# Mutating a minibinder against a Strongyloidea CS domain-containing protein

Target sequence: MITPSFSIVQDEKWLIFTIRAPYAKIADVEIEYGDDIFMFSAPPYYLRVHLPREVEDDGSGTASYDSSLGEFTVHVPKRHVGEDFPRLDMITELLNPQKLLTAKQLVEEVENDEDTEGEQLEF

Starting minibinder, 93 residues: QEPRLYASIRLRTGRALIAKRVGDNYEILILNPDELEEFIDRMEERVRRGEIGPRNASDAERVLHSAELLRRARELVRRLRELRDRYRERLRQ

In silico complex, binder last:
Amino acid sequence: MITPSFSIVQDEKWLIFTIRAPYAKIADVEIEYGDDIFMFSAPPYYLRVHLPREVEDDGSGTASYDSSLGEFTVHVPKRHVGEDFPRLDMITELLNPQKLLTAKQLVEEVENDEDTEGEQLEF
Amino acid sequence: QEPRLYASIRLRTGRALIAKRVGDNYEILILNPDELEEFIDRMEERVRRGEIGPRNASDAERVLHSAELLRRARELVRRLRELRDRYRERLRQ
């Protein structure tokens, strides 16, 4: 997996991720977030970010993909509107030590083998 | 050939990505299961009101096609809820 180029900016309600993942196949894209974690996957790209504050998984998140620029833009809602997220330009801090991320990944993988299954529809 | 609307449901988290093609780009919604069901309800109402569907001689065909796709999406939400309920039951045991 390759760590993509990314940046994060914020406004009162949103964190706004810009992620460069050229030639992404939309069928393979996964985006997950909640608490202080944001995760993006579009093989071969994988991005896991440890945020300084919390985000909310309330179904209001959106994204867009610009195929000419190869960029995803992801709007992730803050848990507390108006809260400042400091140091969003500190790439090394955002990517966190591997030991912490590995422990969380192991717990999630052990919980359910069926979680790797999904259904895809094309309209 | 890329679809105009694509839905991907991840069973582990119950999260769905709804990607709508707009020109060469995609607009993507990231929904939890309850929001996915609400989204489908809204799309069905728009189809019922004629806001989504054919505008020409093939009007009936376009409306039927849209309704069929929404029916398939609702079926997947039902399957997702069933699998999620089995997962929750295993955790309680």

The target was a CS domain-containing protein from Strongyloidea, possibly just one domain of it. In the starting model, the binder's third strand paired with target Gly61 to Tyr65, beside hydrophobic target residues Ile26, Ile31, Tyr33 and Phe72. Binder arginines faced target Glu30, Glu32 and Asp57, and the binder's first strand ran along the target's acidic C-terminal tail.

All structures and effects on binding were computed, not measured. Each mutant was built on and compared with the best design so far, called the reference. Residues are the binder's unless marked as the target's.

## 1. I28P

Ile28, in strand 3, made a backbone hydrogen bond with target Ala63 and lay against target Phe72. I28P made for a far worse predicted binder, and no reliable pose emerged. Proline lacks an amide hydrogen and fits strands poorly, so it probably broke the pairing.

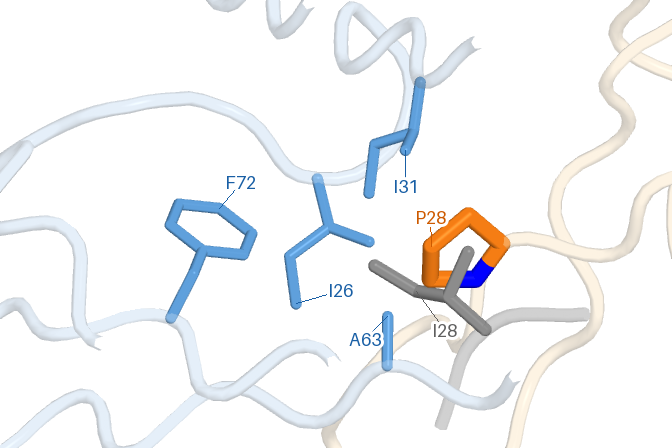
I28P near target Ile26, Ile31, Ala63 and Phe72, with the old side chain gray, the new one orange and target residues blue. In every panel, a dashed line is a polar contact in that particular model; the discussion ignores those that don't recur across predictions.

## 2. A7R and L29Q

Ala7, in strand 1, paired with the backbone of target Leu121, while Leu29, in strand 3, grazed target Gly61 and Thr62. Given both mutations, the binder was expected to bind about the same, so the reference stayed. Arg7 only brushed the tail, and Gln29 had no lasting contact. New salt bridges from Arg4 and Arg15 may have offset the losses.

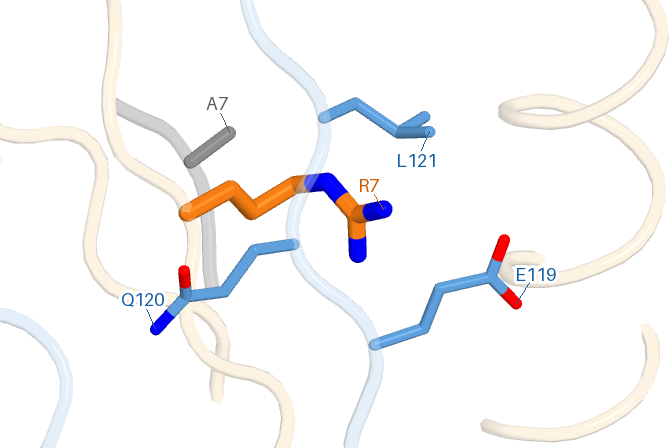
A7R beside target Glu119, Gln120 and Leu121.

## 3. R10N and R15A

Arg10 (strand 1) formed a salt bridge with target Glu30, and Arg15 (strand 2) formed one with target Asp57. With both replaced, predicted binding weakened sharply, leaving no trustworthy pose. Removing two positive charges facing an acidic patch was the likely cause, though this mutant could not apportion the blame.

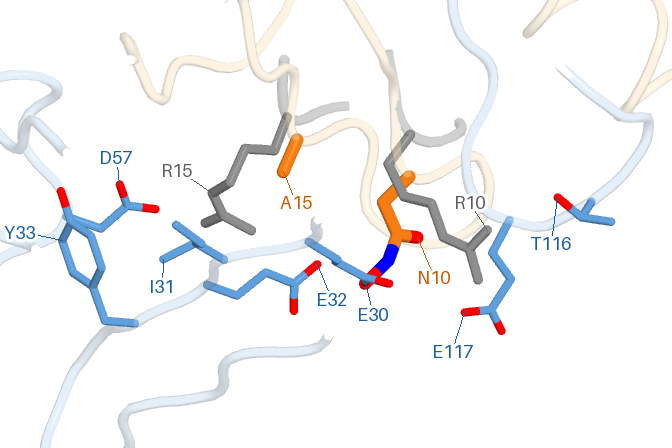
R10N and R15A with target Glu30, Glu32 and Asp57.

## 4. E2Q and R10N

Glu2, in the N-terminal loop, had no stable contact, and Arg10 still bridged to target Glu30. With these mutations, the complex was predicted to be more stable, and this became the reference.

In a shifted pose, Gln2 hydrogen-bonded to the backbone of target Ala24 and Ile26 and rested on target Lys25. Asn10 hydrogen-bonded to target Glu32, while Pro3 and Tyr6 settled onto target Ile26. This N-terminal foothold plausibly helped, although neither mutation was tested alone. The result also made R15A the likelier culprit in mutant 3.

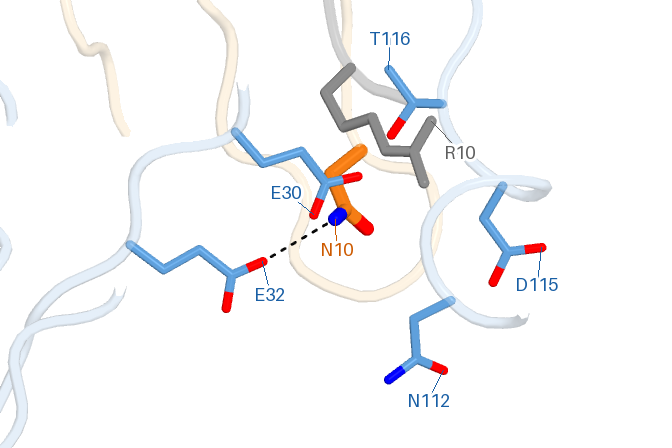
R10N with target Glu30 and Glu32.

## 5. I30R

Ile30, in strand 3, paired with target Gly61 and nestled against target Ile31, Tyr33 and Thr62. The I30R mutant's modelled grip was far looser. Arg30 gained salt bridges to target Glu32 and Asp57, but its backbone pairing vanished, the pose moved and some N-terminal contacts went. Charge pairing apparently could not replace a branched hydrophobic residue well suited to a strand.

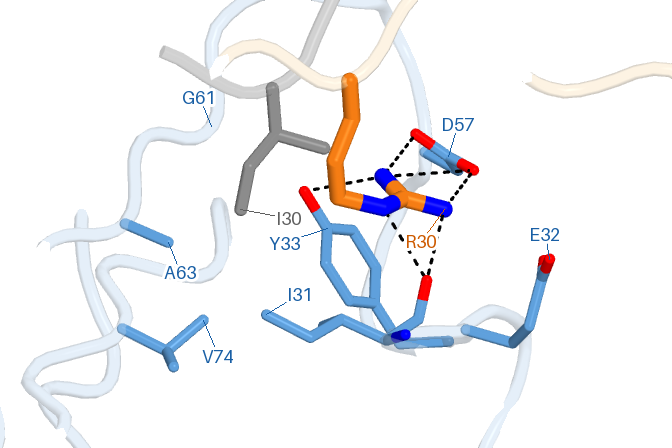
I30R among target Ile31, Glu32, Tyr33, Asp57 and Gly61.

## 6. I30R and L76F

The same Ile30 mutation came with one at Leu76, in helix 2, which touched target Leu121 and Phe123. The pair produced weaker predicted binding. Arg30 behaved as before, Phe76 kept only target Leu121, and Gln2 lost its hold. The drop was smaller than with I30R alone, suggesting that L76F partly compensated.

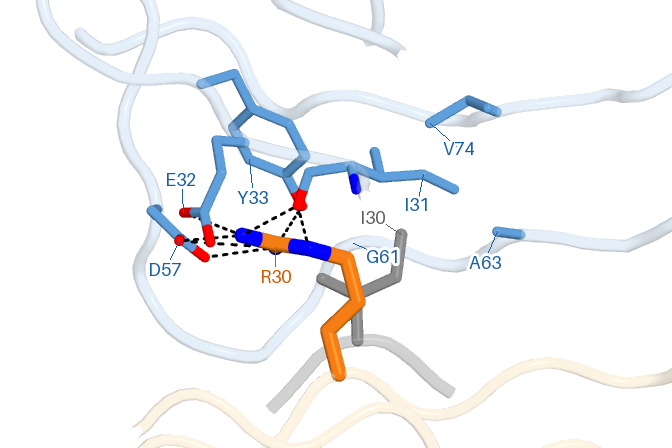
I30R in the double mutant, with target Ile31, Glu32, Tyr33 and Asp57.

## 7. I9H

Ile9, in strand 1, made only glancing contact with target Glu117. I9H gave a much poorer predicted binder that could not be placed with confidence. The contacts did not explain this; isoleucine may have supported the binder's own sheet.

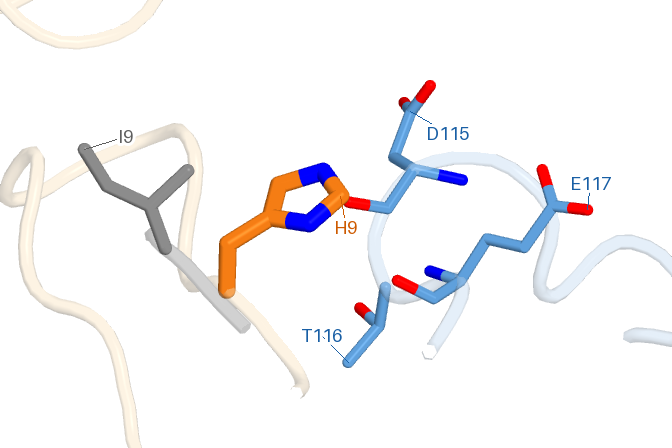
I9H near target Asp115, Thr116 and Glu117.

## 8. Y26H and R72K

Tyr26, in strand 3, leaned on target Ile26 and paired with target Tyr65. Arg72, in helix 2, skimmed target Leu121 and Glu122. Carrying both mutations, the binder was expected to bind far worse, and no dependable pose was found. Histidine may have been too small and polar to cover target Ile26, but R72K could not be excluded.

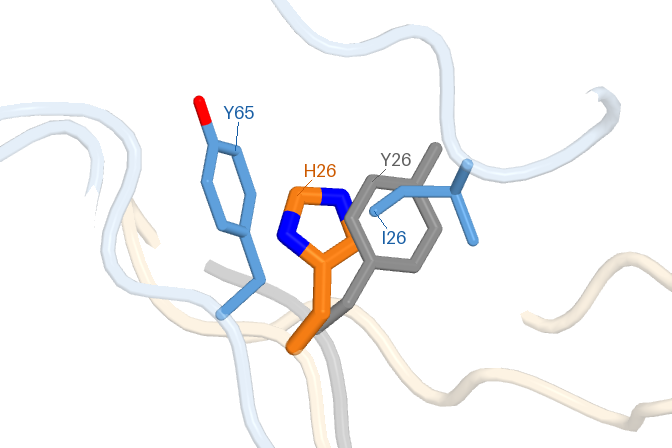
Y26H with target Ile26 and Tyr65.

## 9. I30R and E35R

Ile30 sat against target Ile31 and Tyr33, and Glu35, in helix 1, against target Gly59. With arginine at both positions, computed binding weakened. Arg30 formed its salt bridges and this time kept the backbone bond to target Gly61, while Arg35 hardly reached target Asp58. The pose still shifted and Gln2 disengaged, so lost strand pairing was probably not the whole problem with I30R.

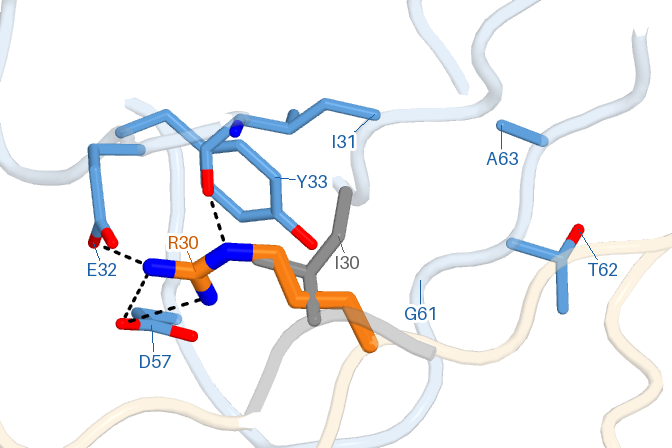
I30R with target Ile31, Glu32, Tyr33, Asp57 and Gly61.

## 10. L5V and S8R

In strand 1, Leu5 contacted target Leu121 and Phe123, while Ser8 had no regular partner. Once both were mutated, the modelled complex was less stable. Val5 still engaged both tail residues, and Arg8 added a salt bridge to target Glu30 and a hydrogen bond to the backbone of target Ala27. Gln2 slipped off target Lys25. Reduced hydrophobic packing may have outweighed the polar gains.

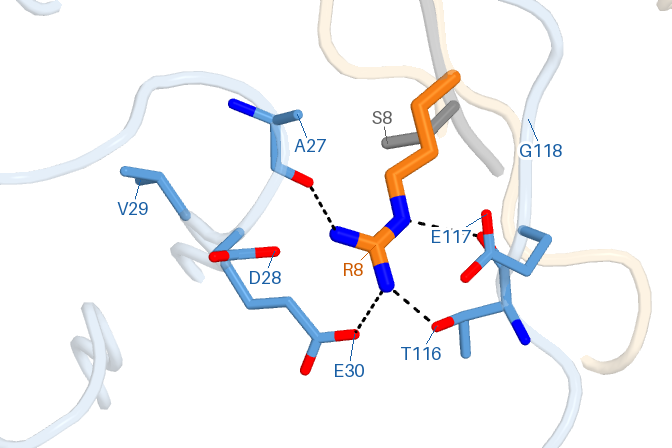
S8R near target Ala27, Glu30, Thr116 and Gly118.

## 11. E35Q

Glu35 rested on the target loop at Gly59. The E35Q mutant's predicted grip was about as tight as before, and it was not kept. Gln35 added a hydrogen bond to that glycine's backbone in a shifted pose. Such bonds often just replace bonds to water, which may explain the tie.

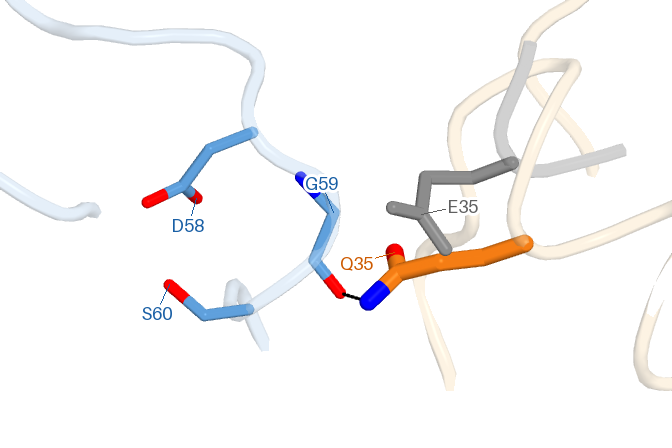
E35Q beside target Asp58, Gly59 and Ser60.

## 12. Y26R and N32I

Tyr26 contacted target Ile26 and Tyr65. Asn32, in the loop after strand 3, hydrogen-bonded to the backbone of target Asp57 and touched target Asp58 and Gly59. These mutations produced far weaker computed binding, with no credible pose. Both Tyr26 replacements had now fared badly, suggesting that its ring mattered, though isoleucine would also have removed the polar side chain of Asn32.

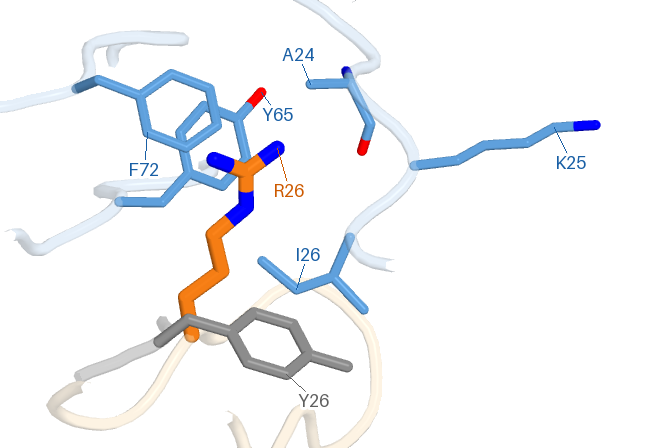
Y26R laid onto the earlier design's pose, with target Ile26, Tyr65 and Phe72.

## 13. R90Y

Arg90, near the end of helix 2, had no persistent target contact. R90Y left predicted binding essentially unchanged and was not carried forward. Tyr90 found no partner either, presumably because it lay outside the interface.

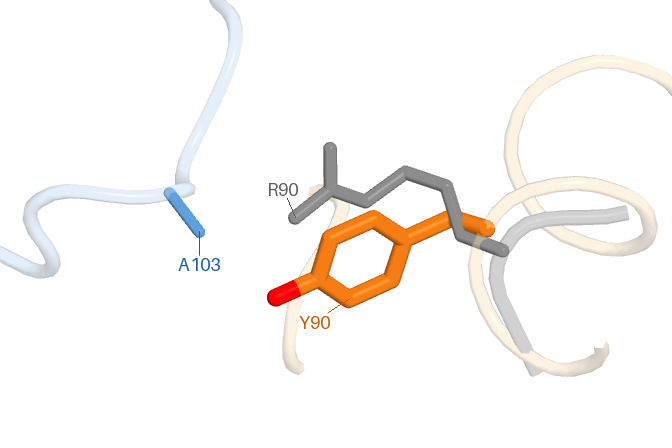
R90Y near target Ala103, with the old binder laid onto the new pose.

## 14. A7L and T13R

Ala7 lightly touched target Glu119, as loop residue Thr13 did target Glu32. Given this pair, the binder was predicted to bind much worse. Leu7 added little, and Arg13 formed a salt bridge with target Glu32, but the pose moved and Gln2 lost its contacts. Again, a new charge pair may have come at the expense of the N-terminal foothold.

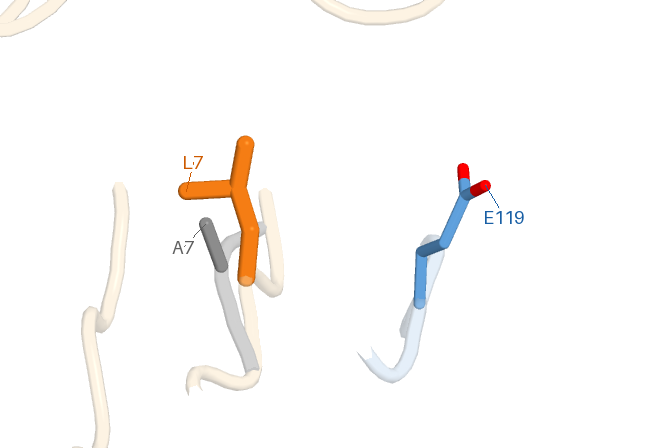
A7L beside target Glu119.

## 15. R79H

Arg79, in helix 2, formed a salt bridge with target Glu119. With R79H, computed binding held steady, and the reference stayed. His79 scarcely reached the glutamate, so that bridge was probably worth little.

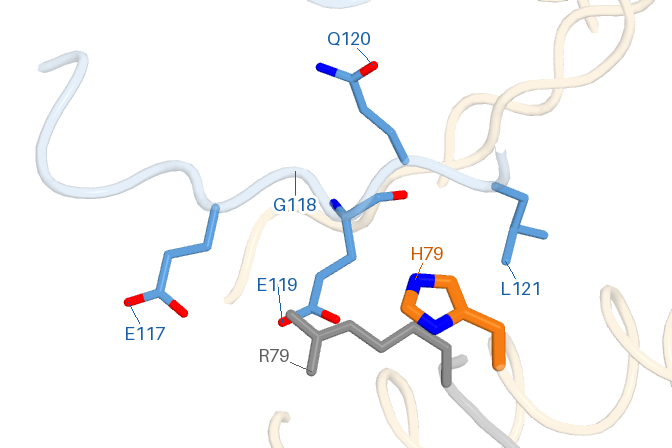
R79H with target Glu117 through Leu121.

## 16. L76F

Leu76 lay against target Leu121 and Phe123. With L76F alone, the complex was predicted to be more stable, making it the new reference. Phe76 now met target Val110, a different part of the C-terminal stretch, while Asn25 and Asn32 gave up contacts with target Asp66 and Asp57, respectively. The larger ring plausibly offered that stretch a better hydrophobic surface to settle on.

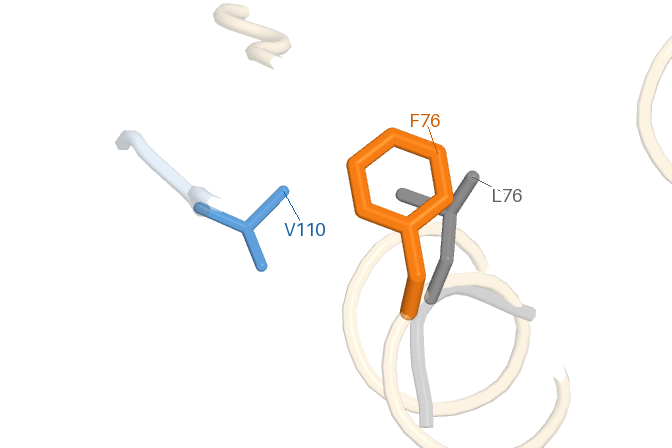
L76F with target Val110, with the old binder laid onto the new pose.

## 17. N32S and L69D

Asn32 now hydrogen-bonded to the backbone of target Asp58, and Leu69, in helix 2, touched target Glu119. This mutant's modelled grip was looser. Both new residues made only marginal contacts, and Gln2 let go as the pose shifted. Serine may have been too short, or aspartate unwelcome near the acidic tail.

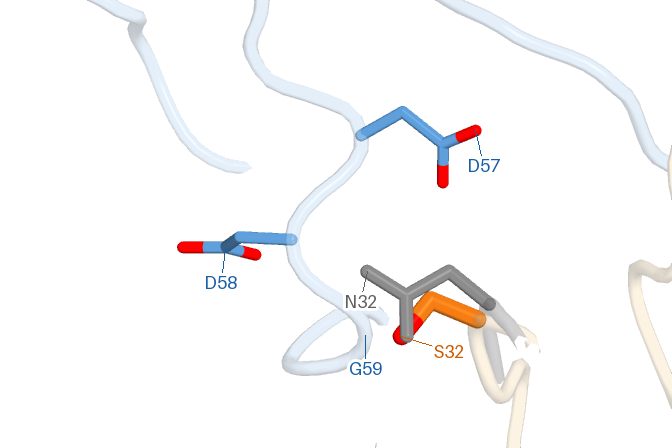
N32S near target Asp57, Asp58 and Gly59, with the old binder laid onto the new pose.

## 18. L5F and R86E

Leu5 sat against target Leu121, and Arg86, in helix 2, formed a salt bridge with target Glu108. Together the mutations produced far weaker predicted binding. Phe5 switched to target Phe123, Glu86 lost contact, and the altered pose released Gln2. Charge repulsion at position 86 and extra bulk at position 5 were both plausible causes.

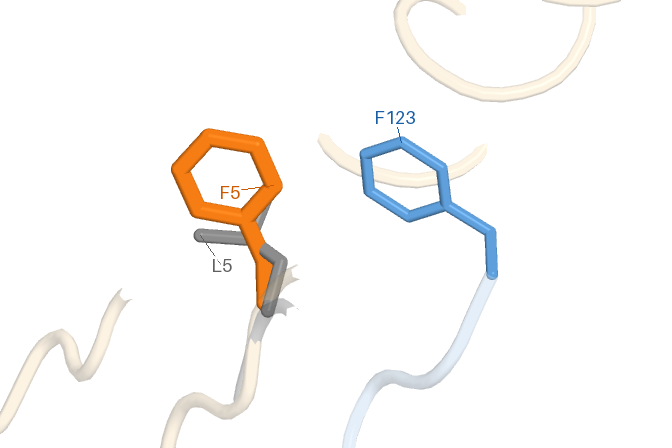
L5F near target Phe123, with the old binder laid onto the new pose.

## The final design and what the target wants

Final sequence: QQPRLYASINLRTGRALIAKRVGDNYEILILNPDELEEFIDRMEERVRRGEIGPRNASDAERVLHSAELLRRAREFVRRLRELRDRYRERLRQ

Mutant 16, carrying E2Q, R10N and L76F, was the best overall. It was predicted to bind far better than the start, with moderate confidence in the modelled interface.

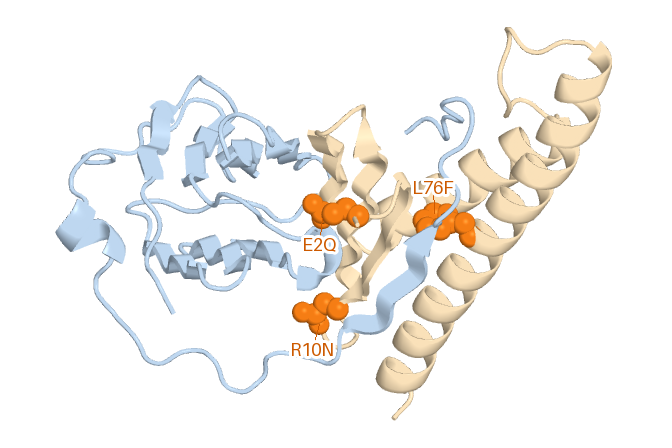
The final complex, with the target pale blue, the binder pale orange and the side chains changed by E2Q, R10N and L76F as orange spheres.

The predictions favored an intact third strand paired with target Gly61, Ala63 and Tyr65. Its side chains covered the target's hydrophobic patch, with branched aliphatic residues at 28 and 30 and probably a large aromatic at 26. They also favored Arg15 facing target Glu32 and Asp57, and neutral amides at 2 and 10, which were supported only as a pair. Along the target's C-terminal stretch, phenylalanine beat leucine at 76. Leu5, Leu69 and Arg86 looked worth keeping, as did Asn32 at the target's loop, though that evidence came from double mutants.

The models argued against proline at 28, arginine at 30 and histidine at 9. Nor did they reward simply adding arginines against this acidic target: new salt bridges repeatedly accompanied weaker predicted binding, often as Gln2 lost its hold on target Ala24 to Ile26.